Biochemist: How does a binder grip a surface where acidic side chains crowd around an exposed phenylalanine, with arginines mixed in? That is the problem posed by this DUF1488 family protein from Lichenibacterium.

The target sequence is: MPLKPTRLPAEEERFEVRFIMREGEEEVDCFVDESAIEDLDGGEDDALVERFGRHRALFEAIASWLHDEGEIPRVELHHVVQFRER

The starting minibinder, 76 residues long, is: MTPEEAEAMRLADEFQAGYRRFRRANGGNWTPLALEVKNTHRQFILVVNAEVFDPEEVARVAERGIRLVREWEASQ

In silico complex, binder last:
């Protein structure tokens, strides 16, 4: 089942961002690592969560794609590359 | 923060800095050593963000990561 966006704010963790998506009624933890964010957003003076937020829809799509593939929705740089090539 | 926690975070920051260097320099040549760096970094992220912070485990994984990055850099 595809993941759906939520309105819940993302949270900055150490070297990654955690955000919540929904599978039906269940909340699913999703993550984006710093390297994936850095590839897309060079705003190095901003908090990691703010940089994530500027690209949130893309990371949500990648997380949903990983989840559909049966993988943990933890987005890393190579997933961004793979997603572009699919 | 205890001295053990502070040292663990110092090592964590060092590994993350090394991982940034690795990431920026590795042009997609995923040798076994490069994969060890990446896999160790995934483990590190899980450990450093664990609900219960374990400074010994963080330090152990970070130290391993630091050595692997240095080994990878020497092989370039």
């Amino acid at each position: 089942m595809p993941l759906k966006p939520t309105r819940l704010p993302a949270e900055e963790e150490r070297f990654e961002v955690r955000f919540i998506m929904r599978e039906g009624e269940e909340e699913v933890d999703c993550f984006v690592d710093e390297s994936a964010i850095e590839d897309l957003d060079g705003g190095e003076d901003d908090a990691l969560v703010e940089r994530f937020g500027r690209h949130r829809a893309l990371f949500e799509a990648i997380a949903s794609w990983l989840h559909d593939e049966g993988e943990i929705p933890r987005v890393e740089l190579h997933h961004v590359v793979q997603f572009r090539e699919r | 923060m205890t001295p053990e926690e502070a040292e663990a975070m110092r090592l964590a920051d060092e590994f993350q800095a090394g991982y940034r260097r690795f990431r920026r320099a590795n042009g997609g040549n995923w040798t076994p050593l490069a994969l060890e760096v990446k896999n160790t970094h995934r483990q590190f992220i899980l450990v450093v963000n664990a609900e219960v912070f374990d400074p010994e485990e963080v330090a152990r994984v970070a130290e391993r990561g630091i050595r692997l990055v240095r080994e990878w850099e020497a092989s370039q």

Structural biologist: It has to cover nonpolar surface while accommodating those charges. All the structures and binding effects here are computed predictions, not laboratory measurements. Each round mutates the binder and compares it with the reference, the best design so far.

Biochemist: What does Q16→K do in round one?

Structural biologist: Q16, in the binder's first helix, lies against target F15 and hydrogen-bonds to target E34. The predicted effect is strongly negative, and no reliable binding arrangement emerges. Lysine's charge looks suited to an acidic surface, but it probably cannot reproduce the amide's hydrogen bonding.

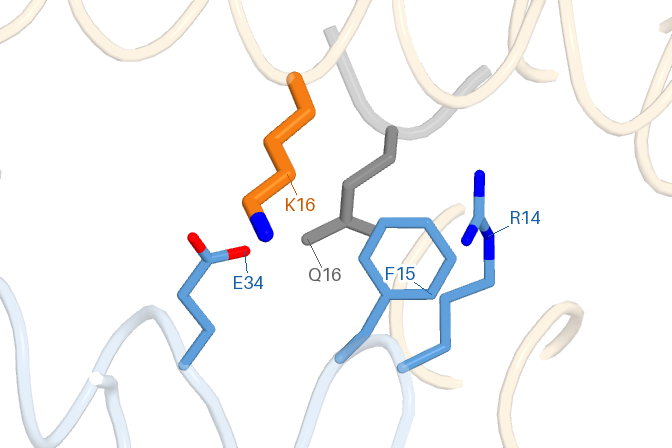
Q16→K near target R14, F15 and E34, with the old side chain gray, the new one orange and target residues blue. Here and below, any dashes link polar atoms that lie close in one sampled model; a bond that most other predictions lack is treated as absent in the text.

Biochemist: And D13→E together with N26→V?

Structural biologist: Both are in helix 1, where D13 grazes target F15 and N26 has no lasting target contact. The pair is predicted to bind better and becomes the reference. Binder E13 now rests on target F15, while V26 stays out of contact. The extra methylene may help, though neither mutation is tested alone.

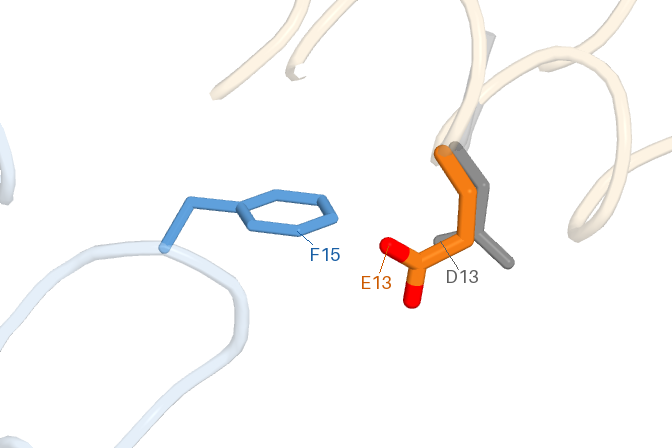
D13→E beside target F15.

Biochemist: What about Q16→A?

Structural biologist: That removes the side chain meeting target F15 and E34. The variant is predicted to bind far worse and cannot be placed with confidence. Alanine presumably lacks both the reach and the polar tip needed here.

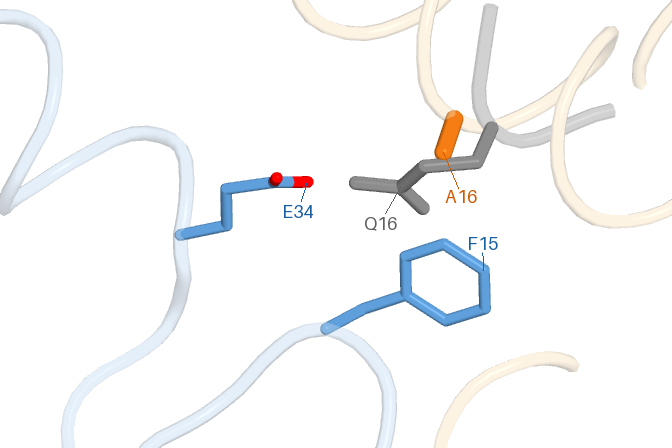
Q16→A with target F15 and E34.

Biochemist: How does R24→L fare?

Structural biologist: R24, in helix 1, forms salt bridges with target E38 and E44. The predicted effect is negative, and large. Leucine contacts target L77, and binder A12 and V48 gain packing against target F15, but the bridges from binder R20 to target E34 and binder R42 to target E76 disappear. Added packing apparently fails to repay the lost charge pairing.

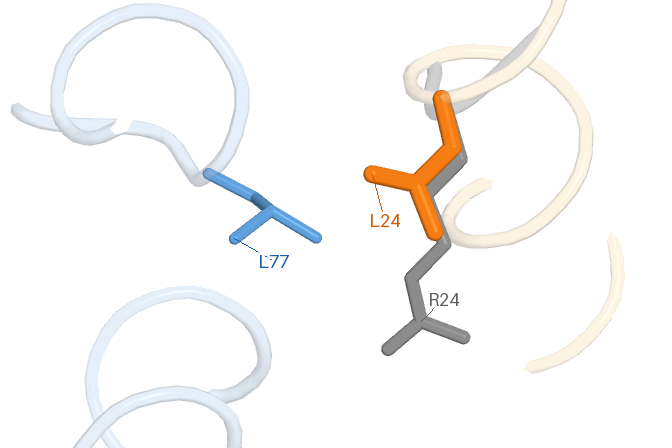
R24→L near target L77, with the old binder laid onto the new pose.

Biochemist: Round five combines R20→K and H41→V. What happens?

Structural biologist: R20 in helix 1 pairs with target E34, and H41 in helix 2 brushes target D33. This design is predicted to bind much worse, with no dependable placement. Either lysine's shorter reach or the loss of histidine could be responsible.

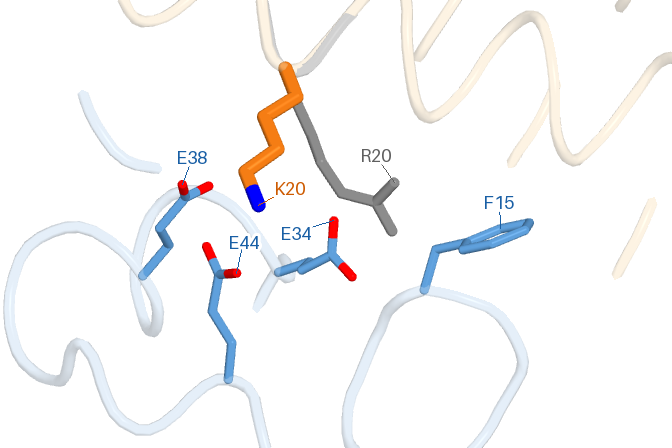
R20→K laid onto the earlier pose, near target F15, E34, E38 and E44.

Biochemist: And R42→H with F53→L?

Structural biologist: R42, in helix 2, bridges to target E76 and lies against the similarly charged target R74. F53, in a binder loop, leans on target R14. The predicted effect is negative. Histidine hydrogen-bonds to target E76, and leucine only skims target R14. Either the lost salt bridge or the thinner packing might explain it.

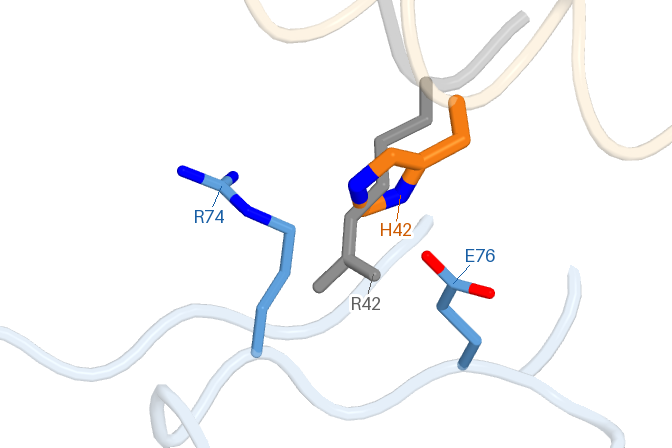
R42→H beside target R74 and E76.

Biochemist: What comes of Q43→N?

Structural biologist: Q43 sits in helix 2 without any persistent target contact. The mutant is predicted to bind better, so N43 joins E13 and V26 in the reference. Asparagine makes no steady contact either, so the contacts leave this gain unexplained.

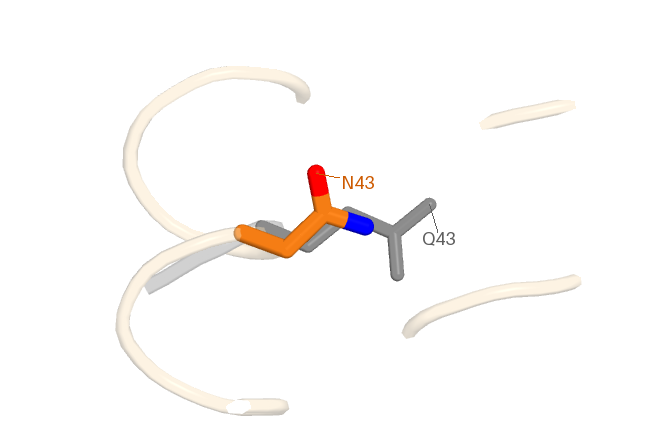
Q43→N, with no target residue close enough to draw.

Biochemist: What does H41→M do?

Structural biologist: H41 has only that light touch on target D33. The predicted effect is strongly negative, and no convincing complex forms. So faint a contact hardly explains this, although the ring's shape or polarity may matter, which would also fit round five.

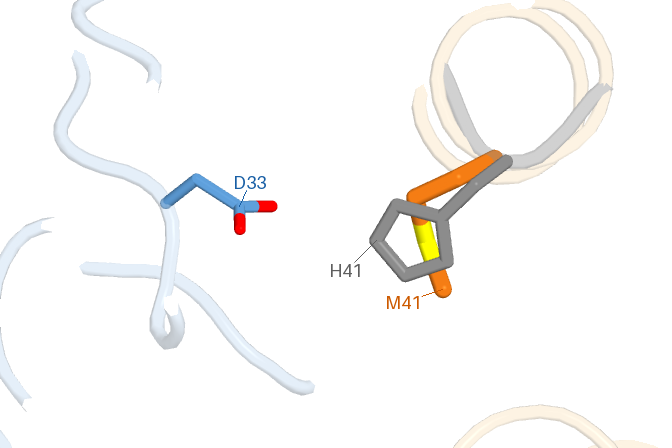
H41→M laid onto the earlier pose, near target D33.

Biochemist: How about N49→T?

Structural biologist: N49, in helix 2, lies against target R14 and hydrogen-bonds to its backbone and to target E16. With threonine, the design is predicted to bind far worse, and its position becomes uncertain. A short, branched alcohol probably cannot span the partners that the amide links.

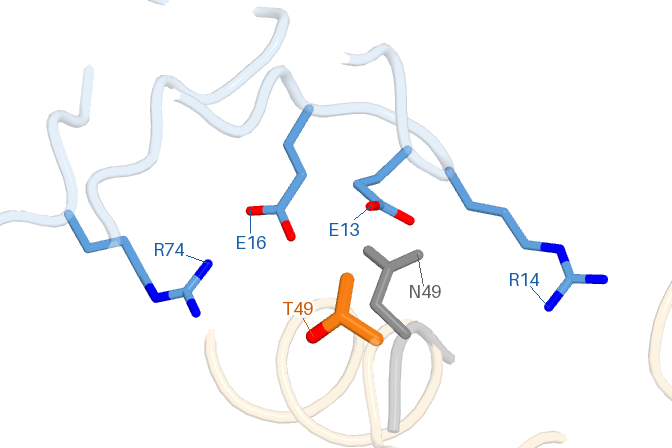
N49→T laid onto the earlier pose, among target E13, R14, E16 and R74.

Biochemist: Round ten pairs Q16→V with R24→H. What follows?

Structural biologist: In this reference, Q16 meets target F15 and E34, while R24 bridges to target E38. The predicted effect is heavily negative, with no trustworthy arrangement. Losing the amide and the arginine's charge fits the earlier single mutations, but their shares cannot be separated.

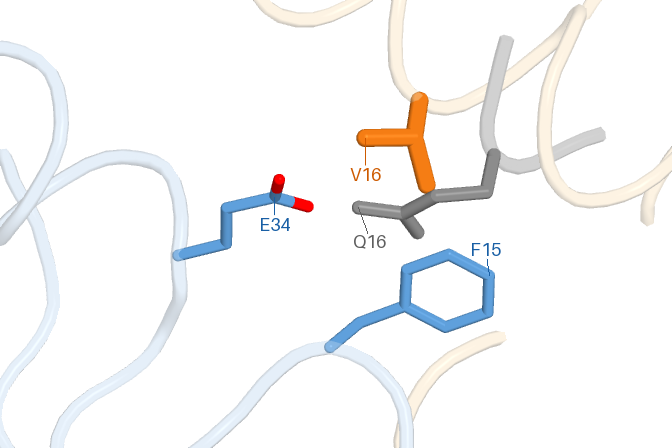
Q16→V beside target F15 and E34.

Biochemist: And A12→V plus I45→K?

Structural biologist: A12 in helix 1 just reaches target F15, and I45 in helix 2 nestles against target F15 and E16. The combination is predicted to bind much worse and finds no reliable placement. Valine might crowd the ring, or lysine might bring charge where nonpolar packing is needed.

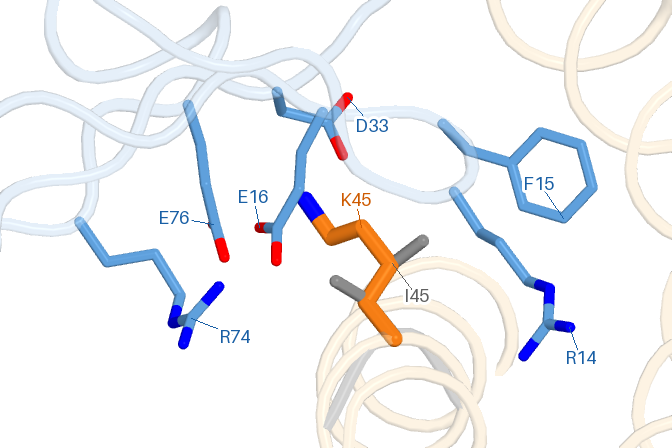
I45→K laid onto the earlier pose, with target residues including F15, E16 and R74.

Biochemist: What happens with R23→D?

Structural biologist: R23, in helix 1, by now only grazes target S35. The predicted effect is positive, and D23 enters the reference. Aspartate sits against target L77 and H78, hydrogen-bonding to their backbones and to the histidine side chain. Those bonds plausibly outweigh repulsion from nearby target D33 and E76.

The interface also rearranges. Binder Q16 switches its hydrogen bond from target E34 to D33, and binder M9 and A12 settle against target F15. Binder R20 and R24 lose their respective bridges to target E34 and E38.

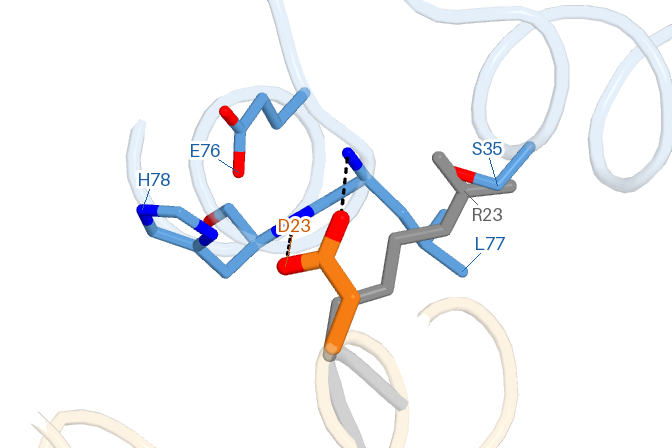
R23→D near target S35, E76, L77 and H78, with the old binder laid onto the new pose.

Biochemist: From that reference, what does Q16→I do?

Structural biologist: Q16 now touches target F15 and bonds to target D33. The mutant is predicted to bind far worse. Isoleucine keeps the ring contact and binder H41 picks up a hydrogen bond to target D33, but binder M9 and I45 lose their packing against target R14 and R74, respectively. As with lysine, alanine and valine, the missing neutral amide is a likely cause.

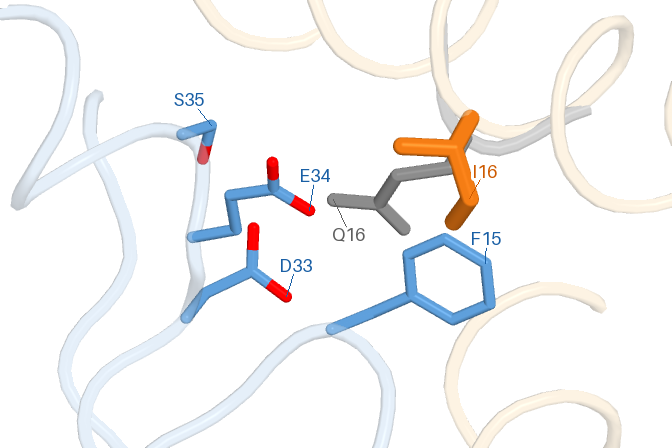
Q16→I with target F15, D33, E34 and S35.

Biochemist: What about D23→E with V48→I?

Structural biologist: D23 holds target L77 and H78. V48, in helix 2, contacts target R14 and F15, and its backbone hydrogen-bonds to that arginine. Here the predicted effect is strongly negative. I48 preserves valine's contacts, whereas E23 still touches target L77 but trades aspartate's hydrogen bonds for one to target S35. Binder Q16 returns to target E34, and binder M9 and A12 loosen from target F15. Glutamate may be too long for the backbone site, though isoleucine could contribute.

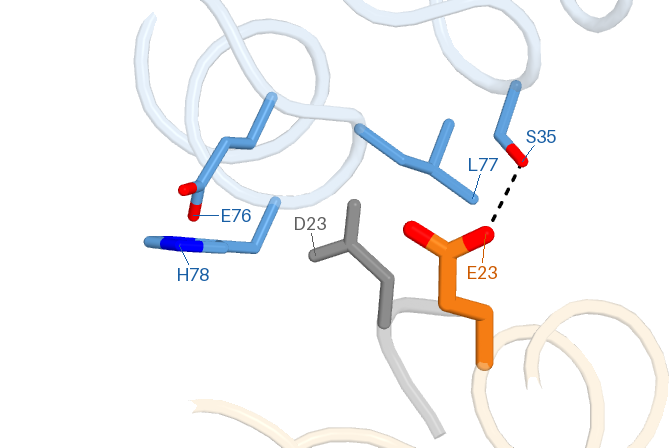
D23→E near target S35, E76, L77 and H78.

Biochemist: And R24→M?

Structural biologist: R24 now bridges to target D39 and lies along target L77. The methionine variant is predicted to bind worse. It keeps the packing without the salt bridge, suggesting, as leucine does, that positive charge is useful here.

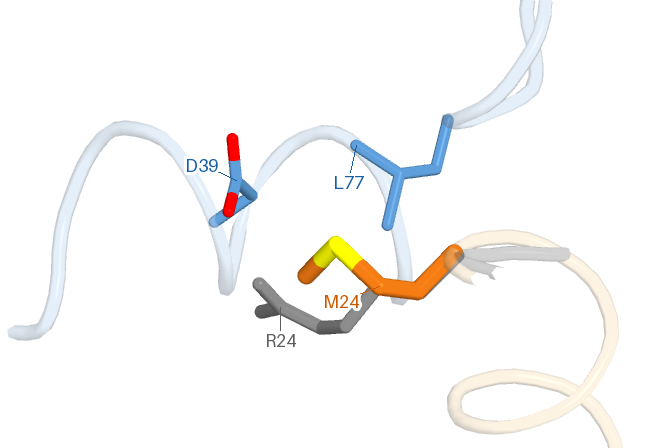
R24→M beside target D39 and L77.

Biochemist: How does E13→L turn out?

Structural biologist: Binder E13 rests against target F15. The predicted effect is negative by a wide margin. Leucine still touches the ring, but binder M9 no longer packs there. Its branching may disturb that neighbor, although this small contact change does not fully explain the drop.

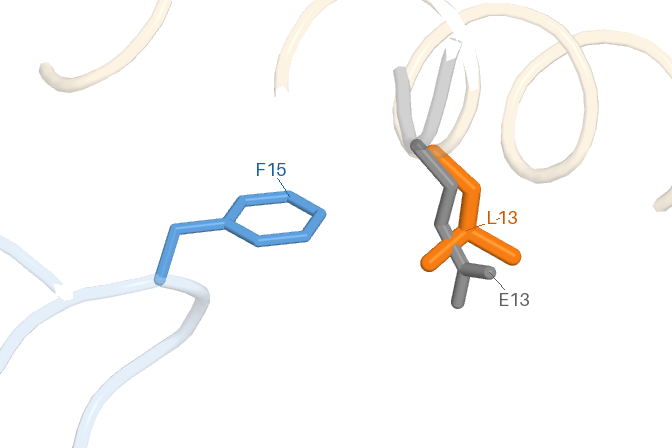
E13→L beside target F15.

Biochemist: Which design is best overall?

Structural biologist: The reference from round twelve, carrying D13→E, R23→D, N26→V and Q43→N. It is predicted to bind far better than the start, with a confidently modelled interface.

Its sequence is: MTPEEAEAMRLAEEFQAGYRRFDRAVGGNWTPLALEVKNTHRNFILVVNAEVFDPEEVARVAERGIRLVREWEASQ

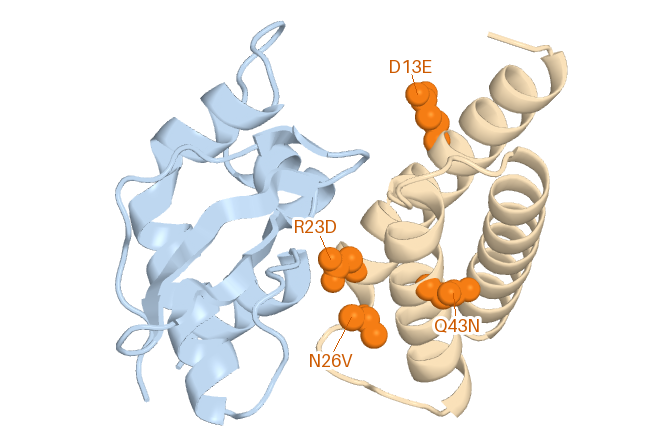
The whole final complex, with the target pale blue, the binder pale orange and side chains that differ from the start as orange spheres.

Biochemist: So what does this target want from a binder?

Structural biologist: The predictions favor a close fit around target F15, supplied by binder M9, A12, E13, Q16, F44 and V48, with binder M9, V48 and F53 against target R14 and binder I45 against target R74. They favor neutral amides at binder positions 16 and 49, the first bonding to target D33 and the second to target E16 and the R14 backbone. Binder position 23 suits a short carboxylate that reaches the backbone of target L77 and H78, while binder R20 and R24 pair with target E38 and D39. Binder Y19 and W30 contact target E76 and H78, respectively, but remain untested.

The predictions discourage replacing those amides, removing the charge at binder position 24, or treating binder H41 as dispensable because its contact is light. Extra hydrophobicity is no shortcut either: binder L13, I16 and M24 all keep a nonpolar contact, yet each variant is predicted to bind worse, the first two by far.